The target is an HPt domain-containing protein from Hyphomicrobiales.

Target sequence: MSQGTASQSATDASASGETADVVSSGGPIDHEHLDRHTFGNPDLAREVLGLFARQAEQLGARLGNAETPEGLVRVVHTLKGSARGVGAWRVVDEAERVEAVLRTEQAADLASLRAALDEARDFIAMTLDAV

Starting binder: QKKKKKSKEREEYIRYLKEVLGFFKQIGAGHDLVAWFADLVEDDDDVEEEDLEEAERLAKRLKKEYLKKRQ

Modelled complex:
Amino acid sequence: MSQGTASQSATDASASGETADVVSSGGPIDHEHLDRHTFGNPDLAREVLGLFARQAEQLGARLGNAETPEGLVRVVHTLKGSARGVGAWRVVDEAERVEAVLRTEQAADLASLRAALDEARDFIAMTLDAV
Amino acid sequence: QKKKKKSKEREEYIRYLKEVLGFFKQIGAGHDLVAWFADLVEDDDDVEEEDLEEAERLAKRLKKEYLKKRQ
């Protein structure tokens, strides 16, 4: 005689707070993309991730310090290309959204892009630290 | 002040990277990385010199790795 211990109906709504976006990540870096683009060489993939992490840190800091809209667009464009290279798709999506707003000469909210960058950087730091 | 280092040697290297990009696009692998590295080299105002050198090195390694795996 086993106790199902199920309060099933009461828990459906309680776990839904961040379901869709988190599940889609499977991780901030698309490892199949990166593996394909580095031809299965894990050392090369680690070096590529290292370059991305440095770019994300340097350009991320400049997101808050951009002096002109044109400078901000260039930073965001470079971040998008870097993220596409390593398969950081959330960063790509947020960068494209910011670019679209900036293209209309409107101020862009950078919070989601920064959050995506921070998530990717934290993941890469843990990955490069796992030797 | 943004610094534009448009030497003839650098322009030739950018042209080479774009040829490599076209090649990798045909095989469906490596192209997103080469595109990124080419953008860093072409528009270097926002990129540290150490990172530009790393991007150039990695681009060469990508081509070498492809050729090695093909054998």

All structures and binding effects here come from computation, not experiment.

In round 1, think of H31N/D51I as a predicted upgrade to binding. In a binder loop, N31 kept the histidine's contact with target H37 and added a hydrogen bond to its backbone. On helix 3, D51 had touched target L51, formed a salt bridge with R54 and hydrogen-bonded to Q55 and Q58. I51 instead packed against target L51, R54 and Q55. That patch may suit a nonpolar side chain, though either substitution could account for the gain. Both were carried forward as the running best.

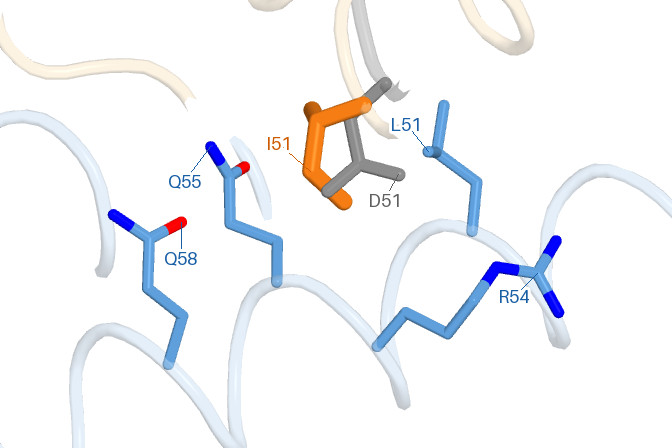
D51I, with the old side chain in gray, the new one in orange, and target L51, R54, Q55 and Q58 in blue. Here and below, any dashes link polar atoms that lie close in one sampled model; only those that persist from model to model count as bonds in the text.

Round 2, L33E/L40I/D43E/K69H vs. the running best: a large predicted advantage to the running best. The variant had no reliable bound structure, so only the old contacts offered clues. Binder L40 and D43 had grazed the target, and K69 had rested on target F39. L33, on helix 2, had sat against target H37, V48 and G85, where burying a carboxylate would probably be costly.

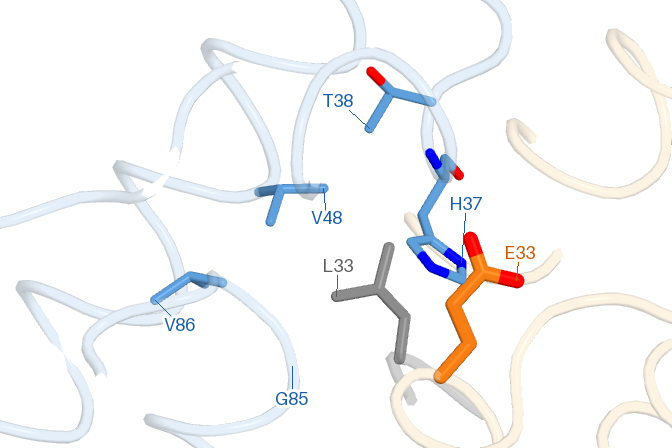
L33E beside target H37, V48 and G85.

Owing to F37H/D39E in round 3, the modelled complex weakened sharply. On binder helix 2, F37 had packed against target L51, which histidine hardly reached. D39 had hydrogen-bonded to target H77, while the longer glutamate only brushed H77 and G81. Either loss could matter, and keeping the charge did not preserve the hydrogen bond.

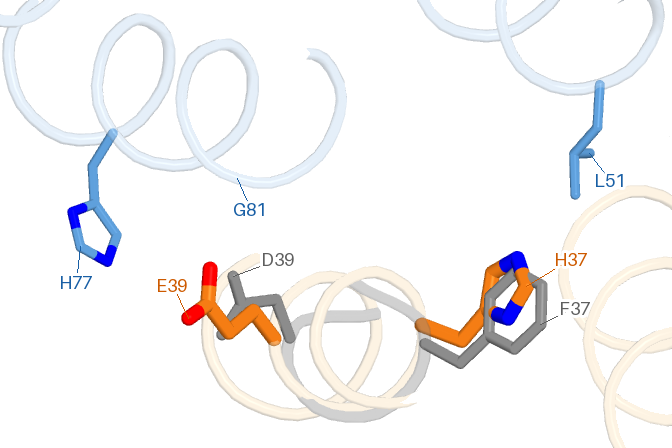
D39E and F37H near target L51, H77 and G81.

When F37L/D43S/L58Y/Y66F went into the binder in round 4, predicted affinity fell steeply. Neither L37 nor S43 held a steady contact, while F66 stayed on target F39. On helix 3, L58 had covered target E47, V48 and L51, but the bulkier tyrosine lay against L44 and V48. Two binder side chains thus left target L51, a plausible source of the drop.

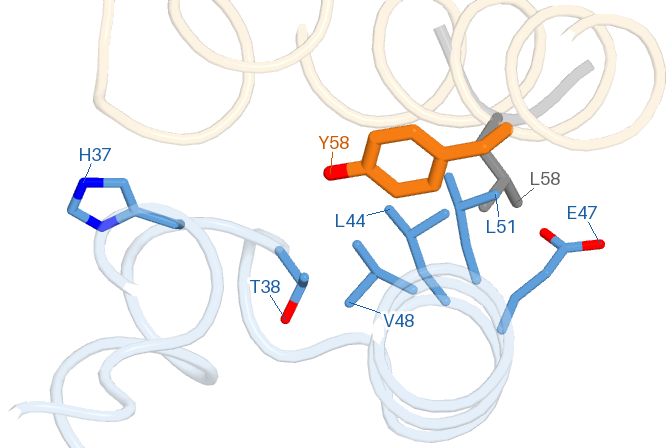
L58Y among target L44, E47, V48 and L51.

Should the binder carry W36S/E54M, round 5 predicted, its affinity would fall a long way. W36, on helix 2, had packed against target L51, F52, G81, S82 and V86 and hydrogen-bonded to Q55. Serine barely reached the surface, probably leaving the ring's space empty. Binder M54 kept its contact with target L51 but lost the salt bridge to R54, which binder E50 picked up.

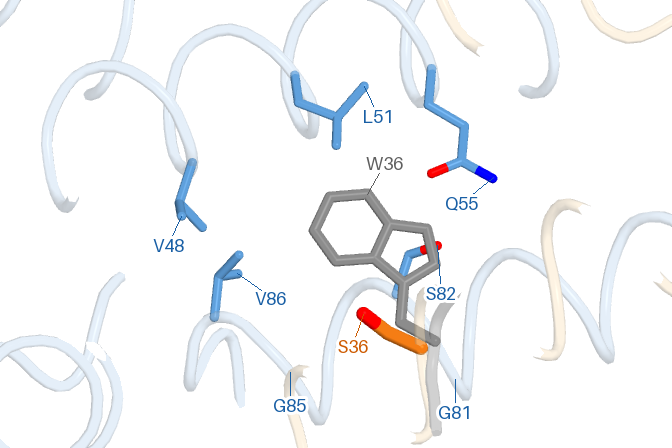
W36S with target L51, Q55, G81, S82 and V86.

Within the binder, round 6's D43E/R61L/E65A/K69E left predicted affinity about the same, and the running best stayed. On helix 3, L61 still touched target L44, and A65 and E69 still touched target F39, although the hydrogen bond from E65 to target N41 was gone. The loop residue at 43 remained peripheral. This end of helix 3 seemed tolerant of charge changes when its packing survived.

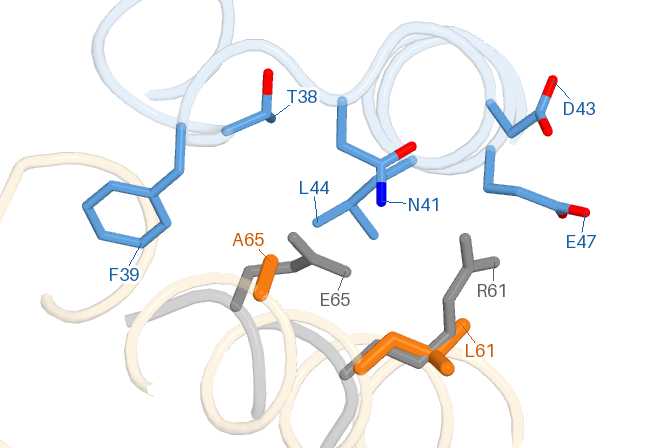
E65A and R61L near target F39, N41 and L44.

Think of round 7's W36D/E54S/R61K/K69L as a major downgrade to predicted binding. Binder D36 traded the tryptophan's broad packing for a salt bridge with target R84, and S54 lost the bridge to target R54. K61 gained one with target E47, while L69 stayed on target F39. The new charge pairs apparently could not replace a large buried ring.

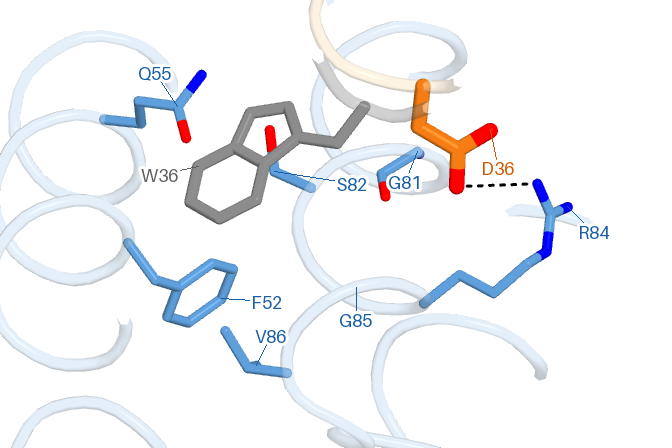
W36D beside target F52, Q55, S82 and R84.

L40E/L62Q vs. the running best in round 8: the computed advantage went heavily to the running best. The variant could not be placed with confidence. Binder L40 had only skimmed target Q55 and T78, whereas L62, on helix 3, had packed against target F39 and L44. A polar amide likely suits that greasy pair poorly, but the new charge at 40 may also have hurt.

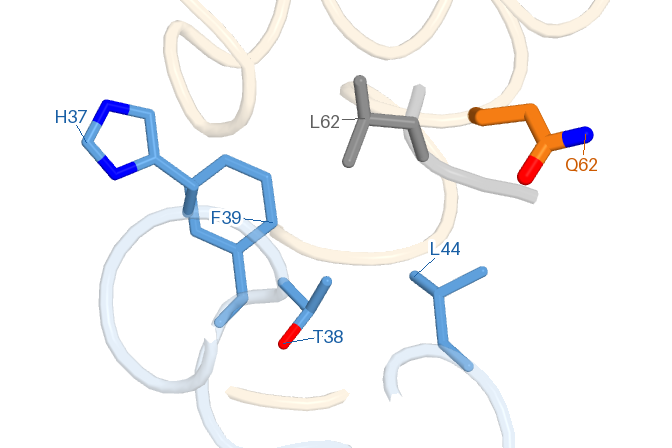
L62Q laid onto the earlier design's pose, near target F39 and L44.

Owing to L33S/E48D/L62F/K69A, the predicted complex became far weaker in round 9, with no dependable binding geometry. Serine removed most of the side chain that had met target H37, V48 and G85, and phenylalanine may have fitted poorly against target F39 and L44. Binder E48 and K69, previously on target Q58 and F39 respectively, were also shortened, so the cause remained open.

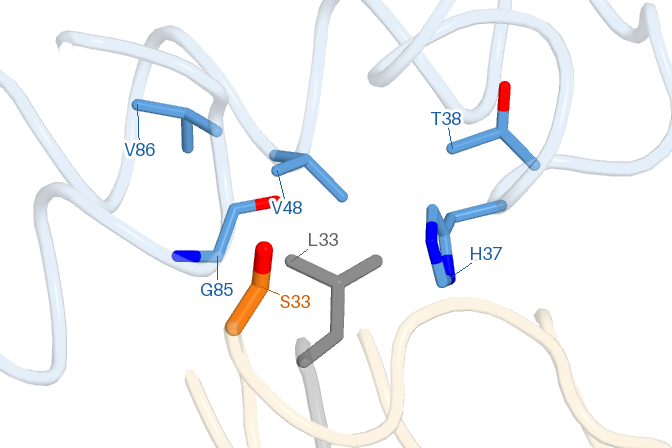
L33S with target H37, V48 and G85.

When round 10 put L33N/R57K/R61F/Y66I into the binder, modelled affinity plunged and no trustworthy pose emerged. Binder R57 had lacked a steady contact, R61 had leaned on target L44, and Y66 on target F39. Asparagine is close to leucine in size, so if position 33 was responsible, polarity beside target V48 was the likelier problem.

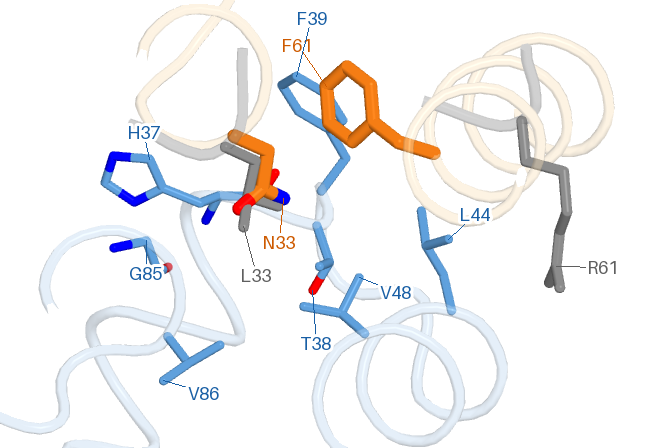
L33N and R61F overlaid on the earlier pose, with target H37, L44, V48 and G85.

Should the binder carry D32E/D43E/R57M/Y66N, as in round 11, its affinity would be expected to fall greatly. D32, on helix 2, had fitted against target H33, H37 and R84, with a backbone hydrogen bond to H37. Lengthening it might disturb that fit, and Y66N removed a ring that had lain on target F39. The variant's placement was too uncertain to check either idea.

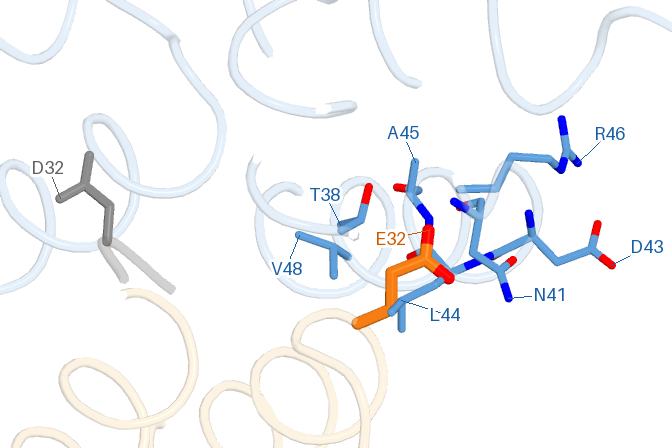
D32E superimposed on the earlier pose, with target T38, N41, L44 and V48 drawn.

Within the binder, L33Q/W36L/F37H/E65Q greatly decreased predicted affinity in round 12 and left the pose unresolved. Helix 2 lost nonpolar bulk or gained polarity at three positions that had together covered target V48, L51 and F52. That seemed a likelier cause than the modest change at binder 65, beside target F39 and N41.

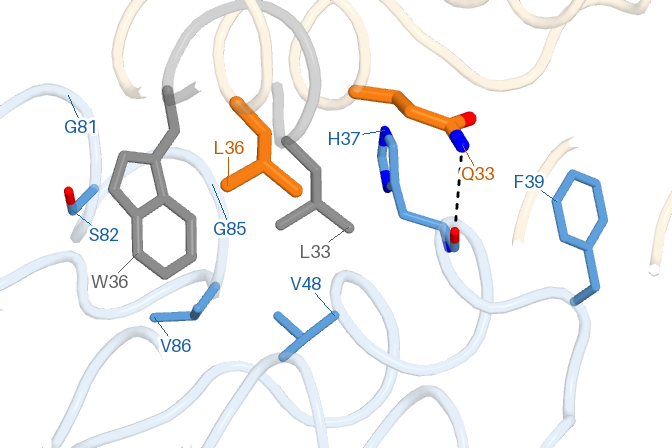
W36L and L33Q near target H37, V48, S82 and G85.

For round 13, think of D46N/L62K as a severe predicted downgrade. Binder loop residue D46 had made a salt bridge with target R74 and a backbone hydrogen bond with Q58. Neutral asparagine cannot form that bridge, and lysine brought a charge to the position facing target F39 and L44. Both were plausible liabilities, with no credible bound structure to separate them.

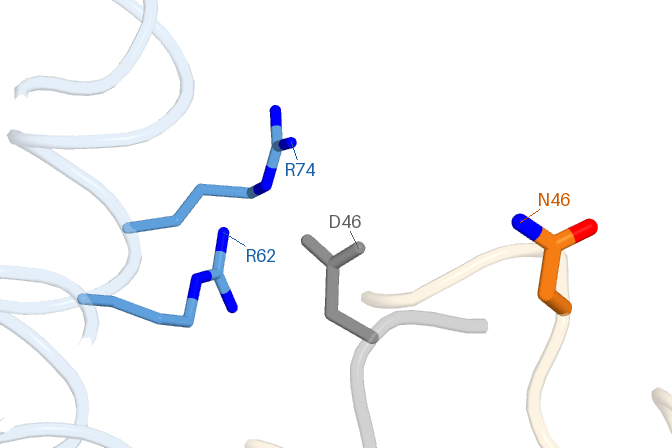
D46N placed on the earlier pose, beside target R62 and R74.

Round 14, L40R/E54K vs. the running best: a wide predicted margin for the running best. Binder E54, on helix 3, had packed against target L51 and paired with target R54, which lysine would be expected to repel. Arginine also added bulk and charge at the interface's edge. The variant found no convincing pose, so repulsion remained an inference.

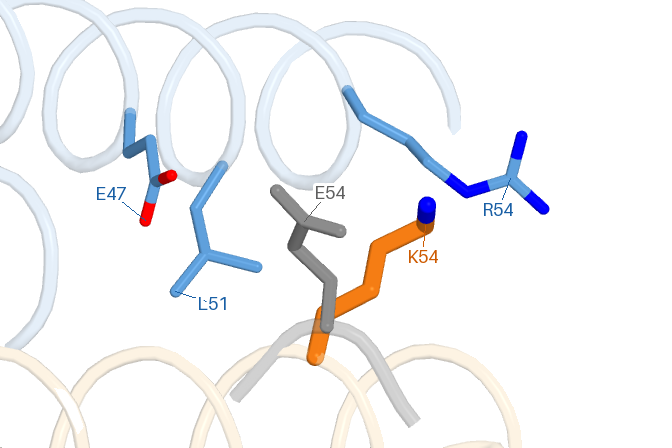
E54K with target E47, L51 and R54.

Owing to F37L/R57D in round 15, the computed complex weakened. Binder L37 only grazed target L51, suggesting again that phenylalanine's reach was useful. Where R57 had made no steady contact, D57 put a negative charge near target E47. Binder L58 also lost its packing against target E47 and L51.

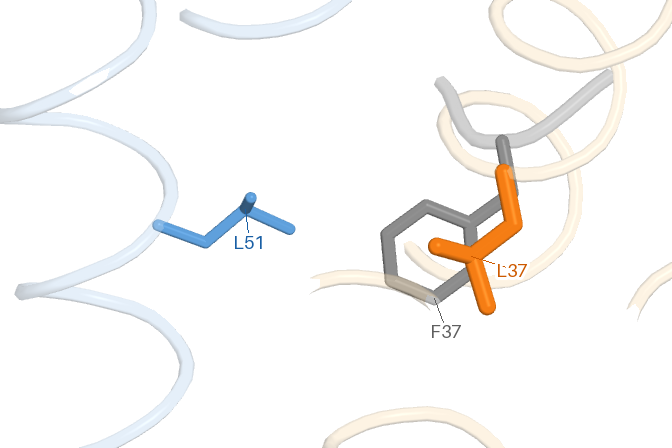
F37L next to target L51.

When D32E/L40I/D46P/E65M entered the binder in round 16, predicted affinity dropped sharply. E32 kept its packing but lost the backbone hydrogen bond to target H37. P46 gave up the bonds to target R74 and Q58, M65 kept target F39 but lost N41, and I40 stayed marginal. Binder N31 also let go of target H37, so several lost polar contacts may have added up.

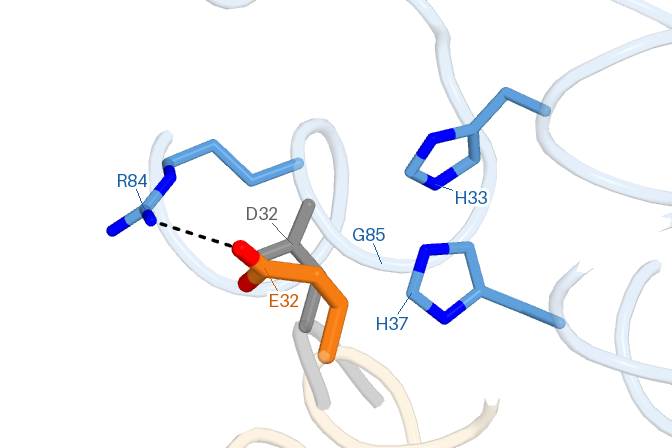
D32E among target H33, H37 and R84.

Should the binder carry L33I/L58I/R61K/E65Q, round 17 predicted, its affinity would rise. The isoleucines kept the leucines' partners: target H37, V48 and G85 for I33, and target E47, V48 and L51 for I58. K61 stayed on target L44 and added a salt bridge with E47. Q65 kept its hydrogen bond to target N41 and added one to the backbone of F39, which an amide can donate and a carboxylate cannot. Those additions may explain the gain, but no substitution was tested alone. All four joined the running best.

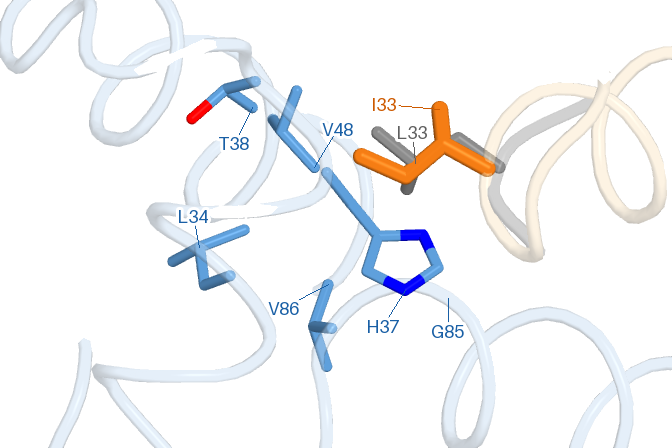
L33I beside target H37, V48 and G85.

Within this updated binder, W36H/E50D decreased predicted affinity in round 18. H36 kept the hydrogen bond to target Q55 and the packing on G81 and S82, and even bonded to the S82 backbone, but it no longer reached L51 or F52. Binder position 50 barely met target R54 and Q58 either way, which pointed to lost nonpolar packing at 36 as the probable cost. Neither substitution was kept.

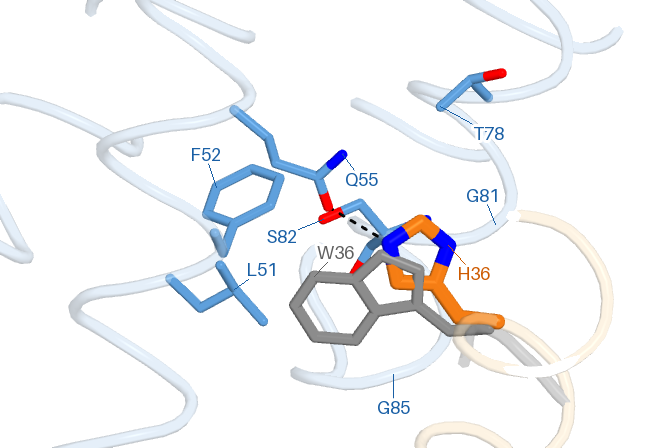
W36H with target L51, F52, Q55 and S82.

The overall best was the round 17 design, H31N/L33I/D51I/L58I/R61K/E65Q, predicted to bind far better than the start.

Final binder: QKKKKKSKEREEYIRYLKEVLGFFKQIGAGNDIVAWFADLVEDDDDVEEEILEEAERIAKKLKKQYLKKRQ

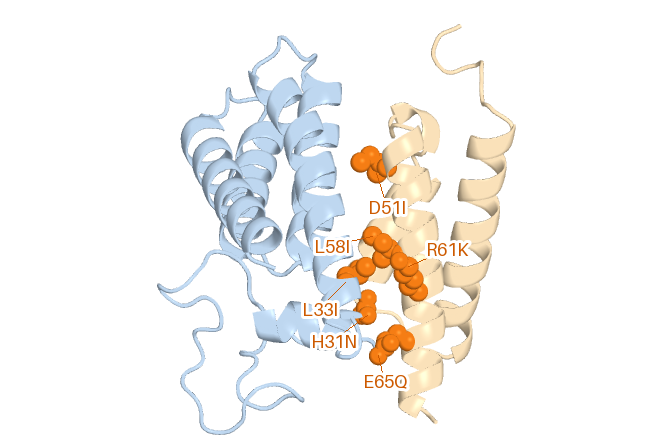
The whole final complex, with the target in pale blue, the binder in pale orange and side chains that differ from the start as orange spheres.

Against this target, the predictions favor a nonpolar core. On binder helix 2, that means leucine or isoleucine at 33 against target V48 and G85, tryptophan at 36 reaching target L51 and F52, and phenylalanine at 37 on target L51. On helix 3, it means isoleucine at 51 and leucine or isoleucine at 58 around target L51, plus leucine at 62 against target F39 and L44.

Around that core, they favor matched polar partners: binder N31 and D32 at target H37, binder D46 at target R74, binder E54 at target R54, binder K61 at target E47, and binder Q65 at target F39 and N41. Binder positions 43, 61, 65 and 69 appeared the most forgiving. The predictions argue against polar side chains at 33 or 62, smaller ones at 36 or 37, and like charges facing target E47 or R54. Because every round combined substitutions, each of these preferences is inferred from the overall pattern.